# Fitting a nanobody to an aromatic surface on a gp53-like domain

The surface this nanobody covers is made largely of β-strands, rich in aromatic side chains and leucines, with loops along the edges. It belongs to our target, a gp53-like domain-containing protein from Megamonas. Every structure and binding change described here is a computational prediction, with no experiment behind it.

The target sequence: MRHRTTFIHSSSGNNLGEFNYNEKGYYWKLPNGLIFQWGYIKAEHGAGHGTDYVEFPISFTNKAIMGTGNVSNSTTGLDYNSGGVDNLTTKGMKISCDNPGAYWLAIGN

The starting nanobody: DVQLVESGGGSVQAGGSLRLSCAASGKVSRFAFVGWFRQAPGKEREGVAAGFVLIGFYYYADSVKGRFTVSLDNAENTVYLQMNSLKPEDTALYYCAAVLVGEEPTEEDDPYTYWGQGTQVTVSS

In silico complex, binder last:
């Protein structure tokens, strides 16, 4: 498990916030309180599509405002179903995805 | 085999401008997240700007806000730092660092997968 702060830090207090990574993905806590979190989730589905739960690298402090996911596949034009989001909370979200997985992003504070 | 190469550093008088470039050599995915950092002699490295290059969202240190601008040349897969109204306190070795689409960090405590070697910026009064 990795801890934040080692590369985006200012001894004068004004800085780019906290950018770090753990086994669940990346997060960036801006000094203004905005938090970006993102990563990739593997998916395997017998019927072509399904849902997976994304646990965020850190919990949002106040609320998760938006989440999205895009299916990562190599076929062009044939798989139009992008990830939908459900159960967006401060700790995670449920996304729809297809094999082999999805790139995801969540924004909040 | 990806390497980040900074260029565009040099010496300039106060009030002048420089444009730094950060290019990825080798066969690469697109930039996902980029950071610009600087370190002056005897000081800790500090963040200058960082952001999501694909959506054009950047956050700047207060000391450079309004004077520095990050941009992307998508065709050349090159990130720029335009530095205007330069001051002597901007003198430092400037680094770019990046995360590419689809890649994870190779260092245990470093979220950035790639770092450049740095390019020197010297601003004289």
């Amino acid at each position: 498990m990795r801890h934040r702060t080692t590369f985006i830090h200012s001894s004068s207090g004004n800085n780019l916030g906290e950018f770090n990574y753990n086994e669940k993905g990346y997060y960036w806590k801006l000094p203004n309180g905005l938090i970006f979190q993102w990563g990739y989730i593997k998916a395997e589905h017998g019927a072509g599509h399904g849902t997976d739960y994304v646990e965020f690298p850190i919990s949002f402090t106040n609320k998760a405002i938006m989440g999205t996911g895009n299916v990562s596949n190599s076929t062009t034009g044939l798989d139009y179903n992008s990830g939908g989001v459900d159960n967006l909370t401060t700790k995670g979200m449920k996304i729809s995805c297809d094999n082999p997985g999805a790139y995801w992003l969540a924004i909040g504070n | 085999d990806v390497q980040l190469v900074e260029s565009g550093g040099g010496s300039v008088q106060a009030g002048g401008s420089l444009r730094l470039s950060c290019a990825a050599s080798g066969k690469v995915s697109r930039f996902a997240f980029v950071g610009w950092f600087r370190q002056a002699p005897g000081k800790e490295r500090e963040g200058v700007a960082a952001g999501f290059v694909l959506i054009g969202f950047y956050y700047y240190a207060d000391s450079v806000k309004g004077r520095f601008t990050v941009s992307l040349d998508n065709a050349e897969n090159t990130v720029y730092l335009q530095m205007n109204s330069l001051k002597p306190e901007d003198t430092a070795l400037y680094y770019c660092a990046a995360v590419l689409v689809g890649e994870e960090p190779t260092e245990e405590d470093d979220p950035y997968t790639y770092w450049g070697q740095g390019t020197q910026v010297t601003v004289s009064s």

Numbering runs sequentially along each chain, without an antibody numbering scheme. At the start, the binder's CDR1 and CDR2 gather around target W28, while CDR3 lies across target F19, Y21 and Y26. Each variant makes one replacement in the working design, the best so far, and is compared with it.

## 1. E108→P

Does E108→P disrupt the binder's association with the target? No, it is predicted to promote association, and this becomes the working design.

The CDR3 glutamate has no consistent partner, while proline grazes target Y21, and binder D109 gains a hydrogen bond to target N20. Proline restricts backbone motion, so it may help hold the loop in a suitable shape.

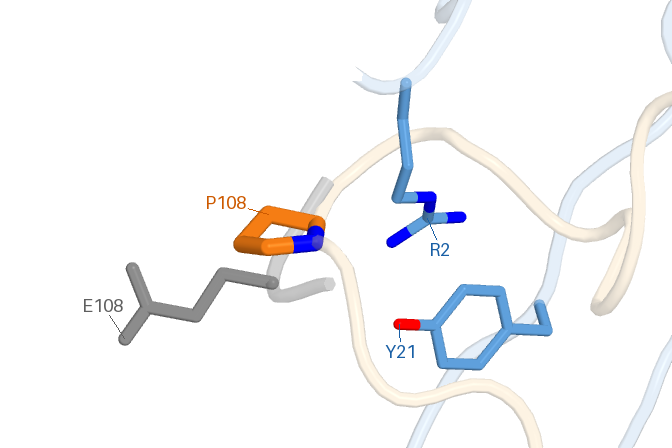
E108→P near target R2 and Y21, with the old side chain in gray, the new one in orange and target residues in blue. The close-ups each come from a single predicted structure, whose polar contacts are dashed; some don't hold up in repeat predictions, and the text doesn't count them.

## 2. F33→Y

With F33→Y, would the binder hold the target more firmly? No, about as firmly in the model, so F33 stays.

Either ring at this CDR1 position rests against target F19, W28 and W38, which suggests that the added hydroxyl is tolerated but offers little. Elsewhere, binder T113 gains a backbone hydrogen bond to target R2, and the D109 bond to target N20 disappears.

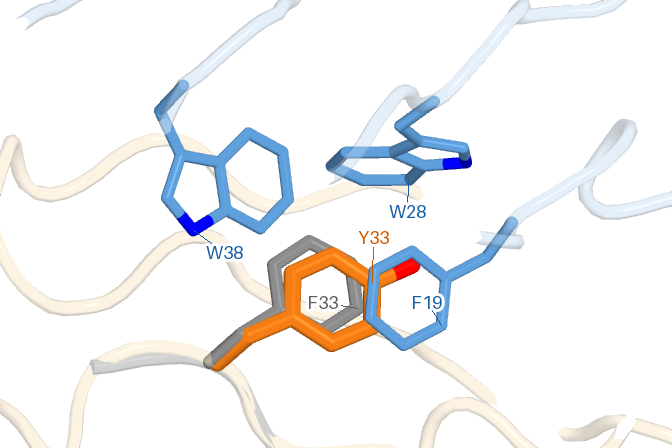
F33→Y beside target F19, W28 and W38.

## 3. A50→P

What does A50→P do to affinity? It lowers the predicted affinity, and alanine is kept.

This CDR2 alanine lightly touches target L16 and W28. Proline presses more fully against both, but the binder settles differently, gaining contact between its P111 and target Y21 while losing the bond to target N20. Proline's rigid ring and missing backbone NH may distort this segment enough to outweigh the closer contact.

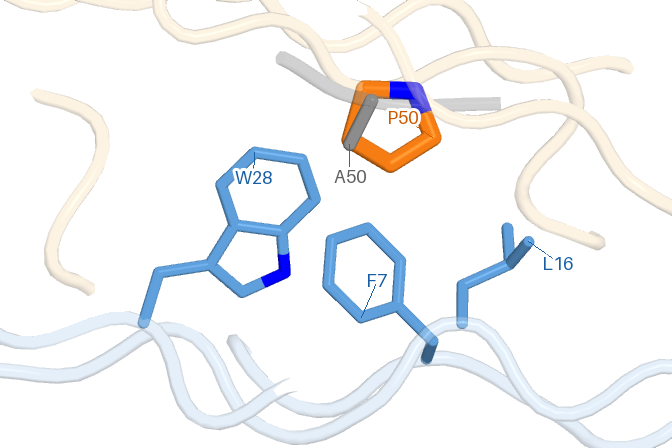
A50→P with target F7, L16 and W28.

## 4. V101→M

After V101→M, does the binder attach better? No, it is expected to attach about as before, so valine remains.

Both side chains at this CDR3 position lean on target Y103. Methionine is longer and more flexible, but finds no new partner with that reach.

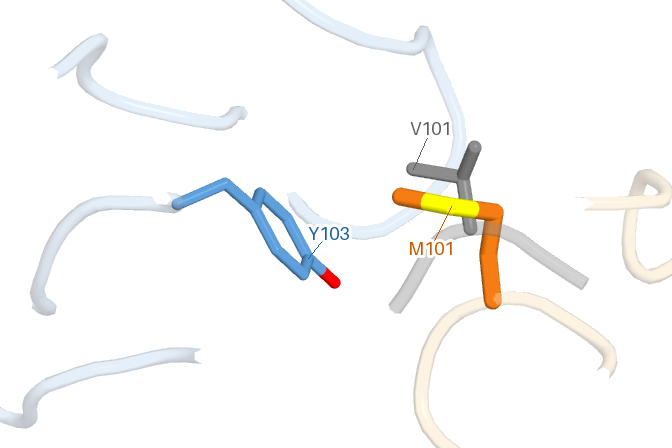
V101→M next to target Y103.

## 5. F52→L

What's the likely effect of F52→L? A gain in predicted binding, so leucine joins P108 in the working design.

This CDR2 position meets target W28, F36 and W38 both before and after, so the contacts alone don't explain the gain. A smaller, branched hydrophobic side chain may fit among those rings more comfortably than another ring does.

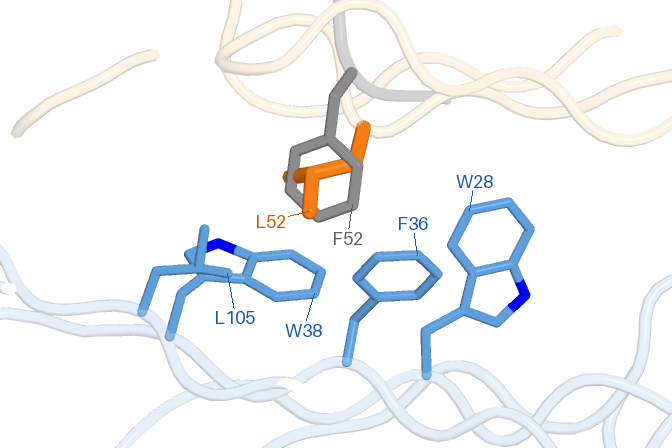
F52→L among target W28, F36, W38 and L105.

## 6. G56→S

What's the verdict on G56→S? Neutral: computed binding is essentially unchanged, and glycine stays.

Neither residue makes lasting contact with the target from this spot in CDR2, so serine's hydroxyl seems to have nothing to contribute.

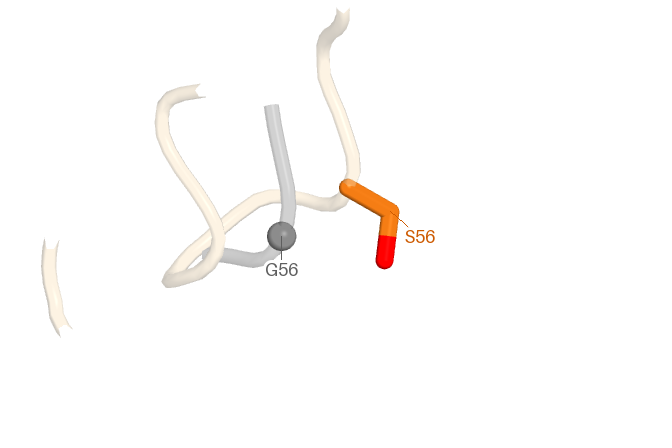
G56→S, with no target residue close enough to be drawn.

## 7. E107→D

Does E107→D disrupt association? No, predicted association is about the same, and E107 is retained.

This CDR3 residue makes a backbone hydrogen bond to target Y21, which survives the shortening of the side chain. Binder P111 trades target Y26 for Y21, binder E103 loses its backbone bond to target Y26, and the D109 bond to target N20 goes too. These changes apparently cost little overall.

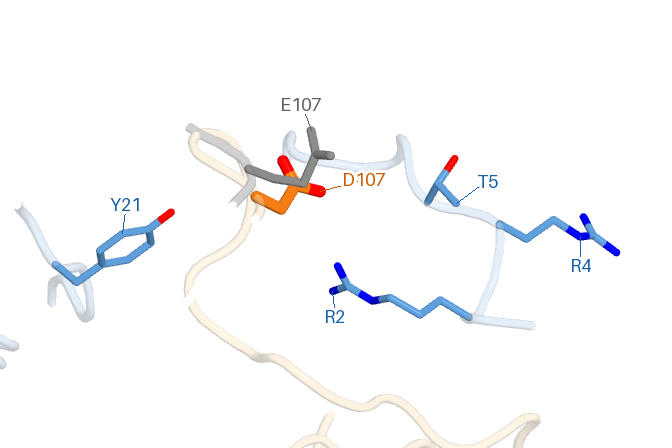
E107→D near target R2, R4, T5 and Y21.

## 8. F57→N

Would F57→N give a firmer hold on the target? No, the modelled hold is weaker, so phenylalanine stays.

The CDR2 ring lies against target W28, L30, L34 and F36. Asparagine only skims W28 and F36 and loses the leucines. A small polar amide is probably a poor cover for such a greasy patch.

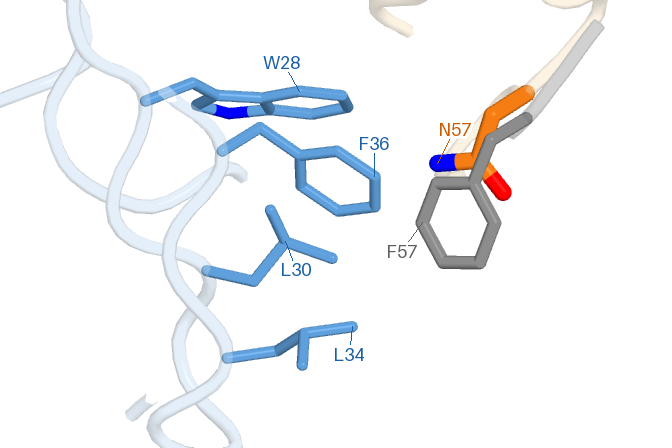
F57→N facing target W28, L30, L34 and F36.

## 9. D110→S

What does D110→S do to affinity? It leaves predicted affinity about level, and aspartate is kept.

In CDR3, D110 sits against target R4 and forms a salt bridge with it. Serine gives that up and just brushes target H9 and Y21. The binder also loses its E103 and P111 contacts with target Y26 and its bond to target N20. Salt bridges exposed to water often contribute little, which may be the case here.

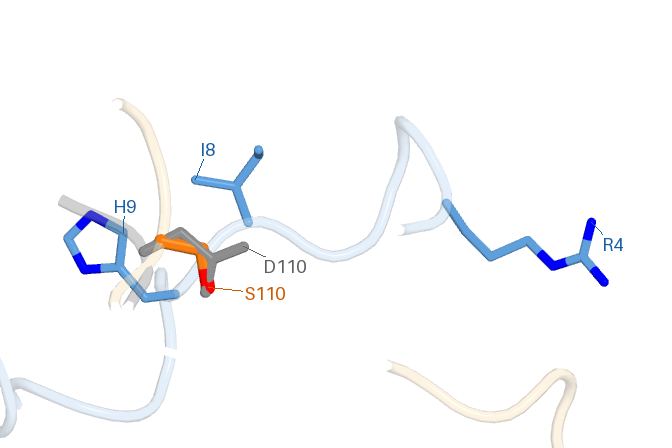
D110→S near target R4, I8 and H9.

## 10. Y112→H

Does the binder attach better after Y112→H? No, it is predicted to attach less well, and tyrosine remains.

This CDR3 tyrosine rests on target F19, whereas histidine makes only glancing contact with target Y26. The binder repositions, bringing its F33 and F37 against target F7 but losing hydrogen bonds to target N15, N20 and Y21. The smaller, more polar ring seems unable to keep it seated as before.

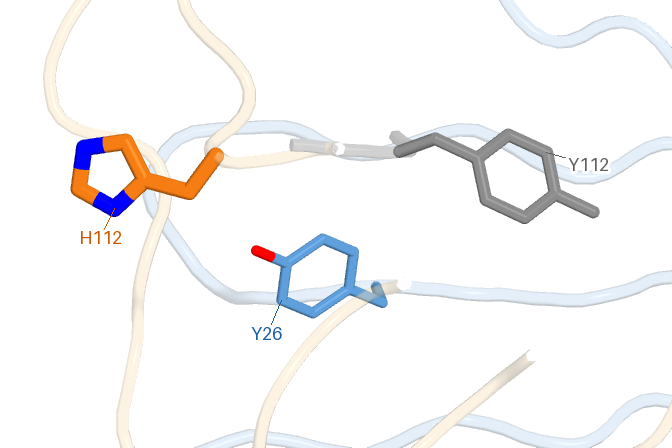
Y112→H near target Y26, with the old binder laid onto the new pose.

## 11. G51→R

What's the likely effect of G51→R? A large loss in predicted binding, so glycine stays.

Both residues only graze target W28 from CDR2, but with arginine the binder sits differently. Its F37, E44 and P111 pick up target F7, S11 and Y21 respectively, and the bond to target N20 is lost. Those changes don't account for so steep a drop. There may simply be no room for a long, charged side chain here.

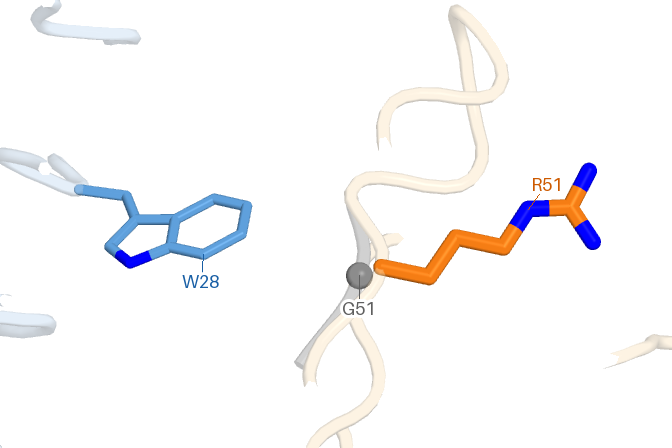
G51→R beside target W28.

## 12. F33→L

What's the verdict on F33→L? Unfavourable, with weaker computed binding, so F33 is kept.

Leucine still reaches target F19 but loses W28 and W38, and binder P111 slips off target Y26. Since tyrosine preserves the contacts of phenylalanine, this position appears to need an aromatic ring's breadth. The same replacement that helps at binder position 52 hurts here.

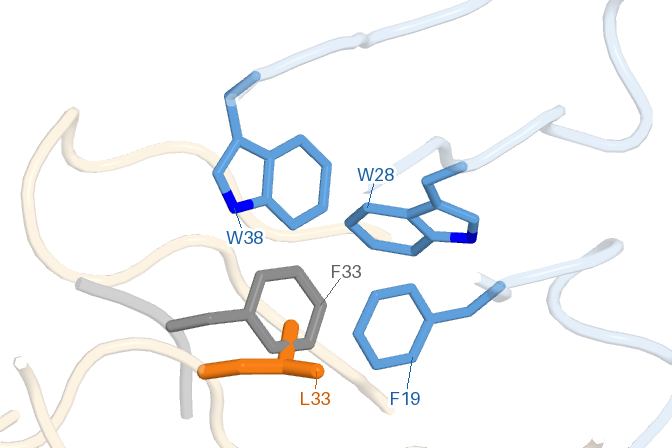
F33→L with target F19, W28 and W38.

## 13. Y112→G

Does Y112→G disrupt association? Yes, association is predicted to suffer, and Y112 stays.

Glycine abandons target F19 and scarcely meets Y26. The binder moves again, with its F33, F37 and A97 settling against target F7, while hydrogen bonds to target N20, Y21 and Y26 vanish. Together with the histidine variant, this suggests that a large ring on F19 steadies CDR3, and that contact with F7 doesn't make up for losing it.

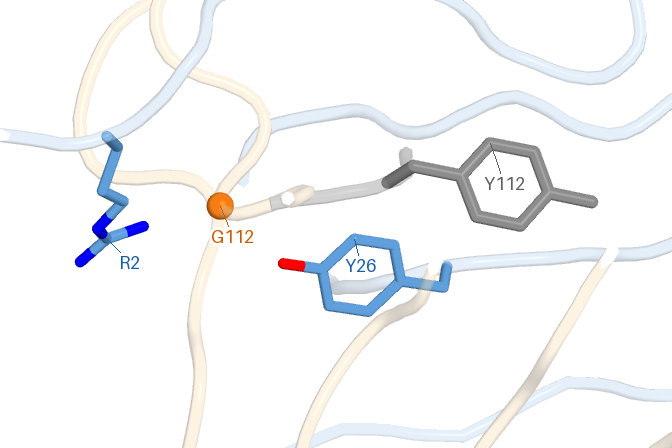
Y112→G near target R2 and Y26, with the old binder laid onto the new pose.

## 14. Y114→L

With Y114→L, would the binder hold on more firmly? No, the predicted hold is much the same, so tyrosine is retained.

Neither side chain at this end of CDR3 engages the target consistently, which probably explains the indifference. Binder E103 loses its backbone bond to target Y26 without apparent cost.

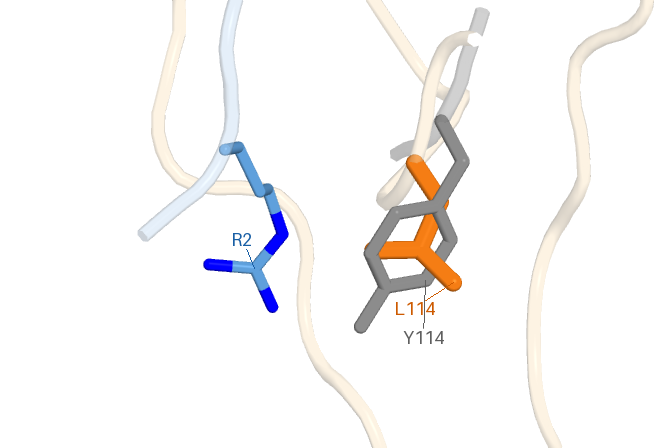
Y114→L near target R2.

## 15. D110→N

What does D110→N do to affinity? It leaves computed affinity essentially unchanged, and D110 stays.

Asparagine keeps aspartate's shape but drops the charge, exchanging the salt bridge to target R4 for faint contact with target N20 and Y21. As with serine, the bridge appears dispensable.

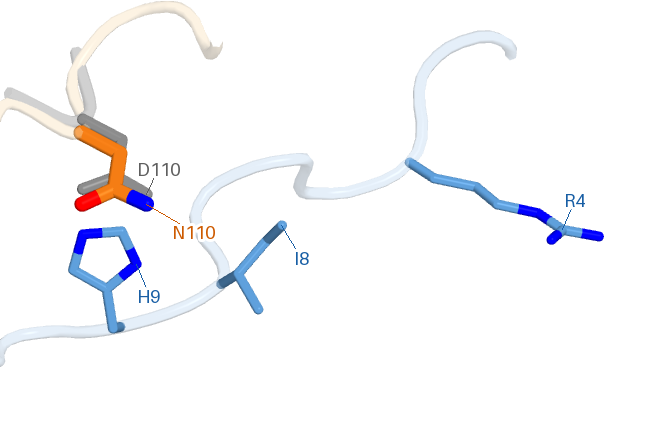
D110→N near target R4, I8 and H9.

## 16. Y59→F

After Y59→F, does the binder attach better? No, about as before in the model, so Y59 remains.

Both rings at this CDR2 position cover target L16, W28, L30 and P31. The ring seems to do the work, with little help from the hydroxyl.

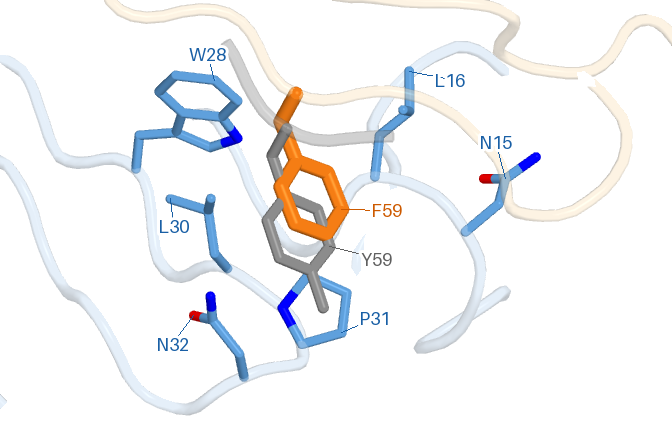
Y59→F among target N15, L16, W28, L30, P31 and N32.

## What this target wants from a binder

The best design carries F52→L/E108→P. It is predicted to bind far better than the starting nanobody, and its interface is modelled with confidence.

The final sequence: DVQLVESGGGSVQAGGSLRLSCAASGKVSRFAFVGWFRQAPGKEREGVAAGLVLIGFYYYADSVKGRFTVSLDNAENTVYLQMNSLKPEDTALYYCAAVLVGEEPTEPDDPYTYWGQGTQVTVSS

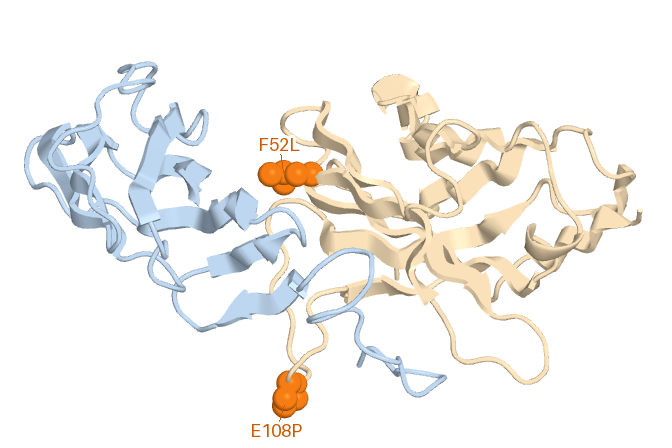
The final complex, with the target in pale blue, the binder in pale orange and the side chains that differ from the start as orange spheres.

The predictions favour hydrophobic cover for the target's strands, with the size matched to each position. Binder position 33 does best with an aromatic ring spanning target F19, W28 and W38, while position 52 prefers leucine to phenylalanine against target W28, F36 and W38. Binder F57 covers the patch around target L30 and L34, and either tyrosine or phenylalanine serves at position 59. In CDR3, the model favours tyrosine at 112 on target F19 and proline at 108, and accepts valine or methionine at 101 against target Y103.

The polar contacts around CDR3 look more negotiable. The salt bridge to target R4 and the hydrogen bonds to target N20 and Y26 can all be lost with little predicted change.

The predictions argue against leucine at binder position 33, asparagine at 57, and histidine or glycine at 112, each of which gives up hydrophobic contact. They also favour keeping binder A50 and G51 small beside target W28, avoiding proline at 50 and, above all, arginine at 51.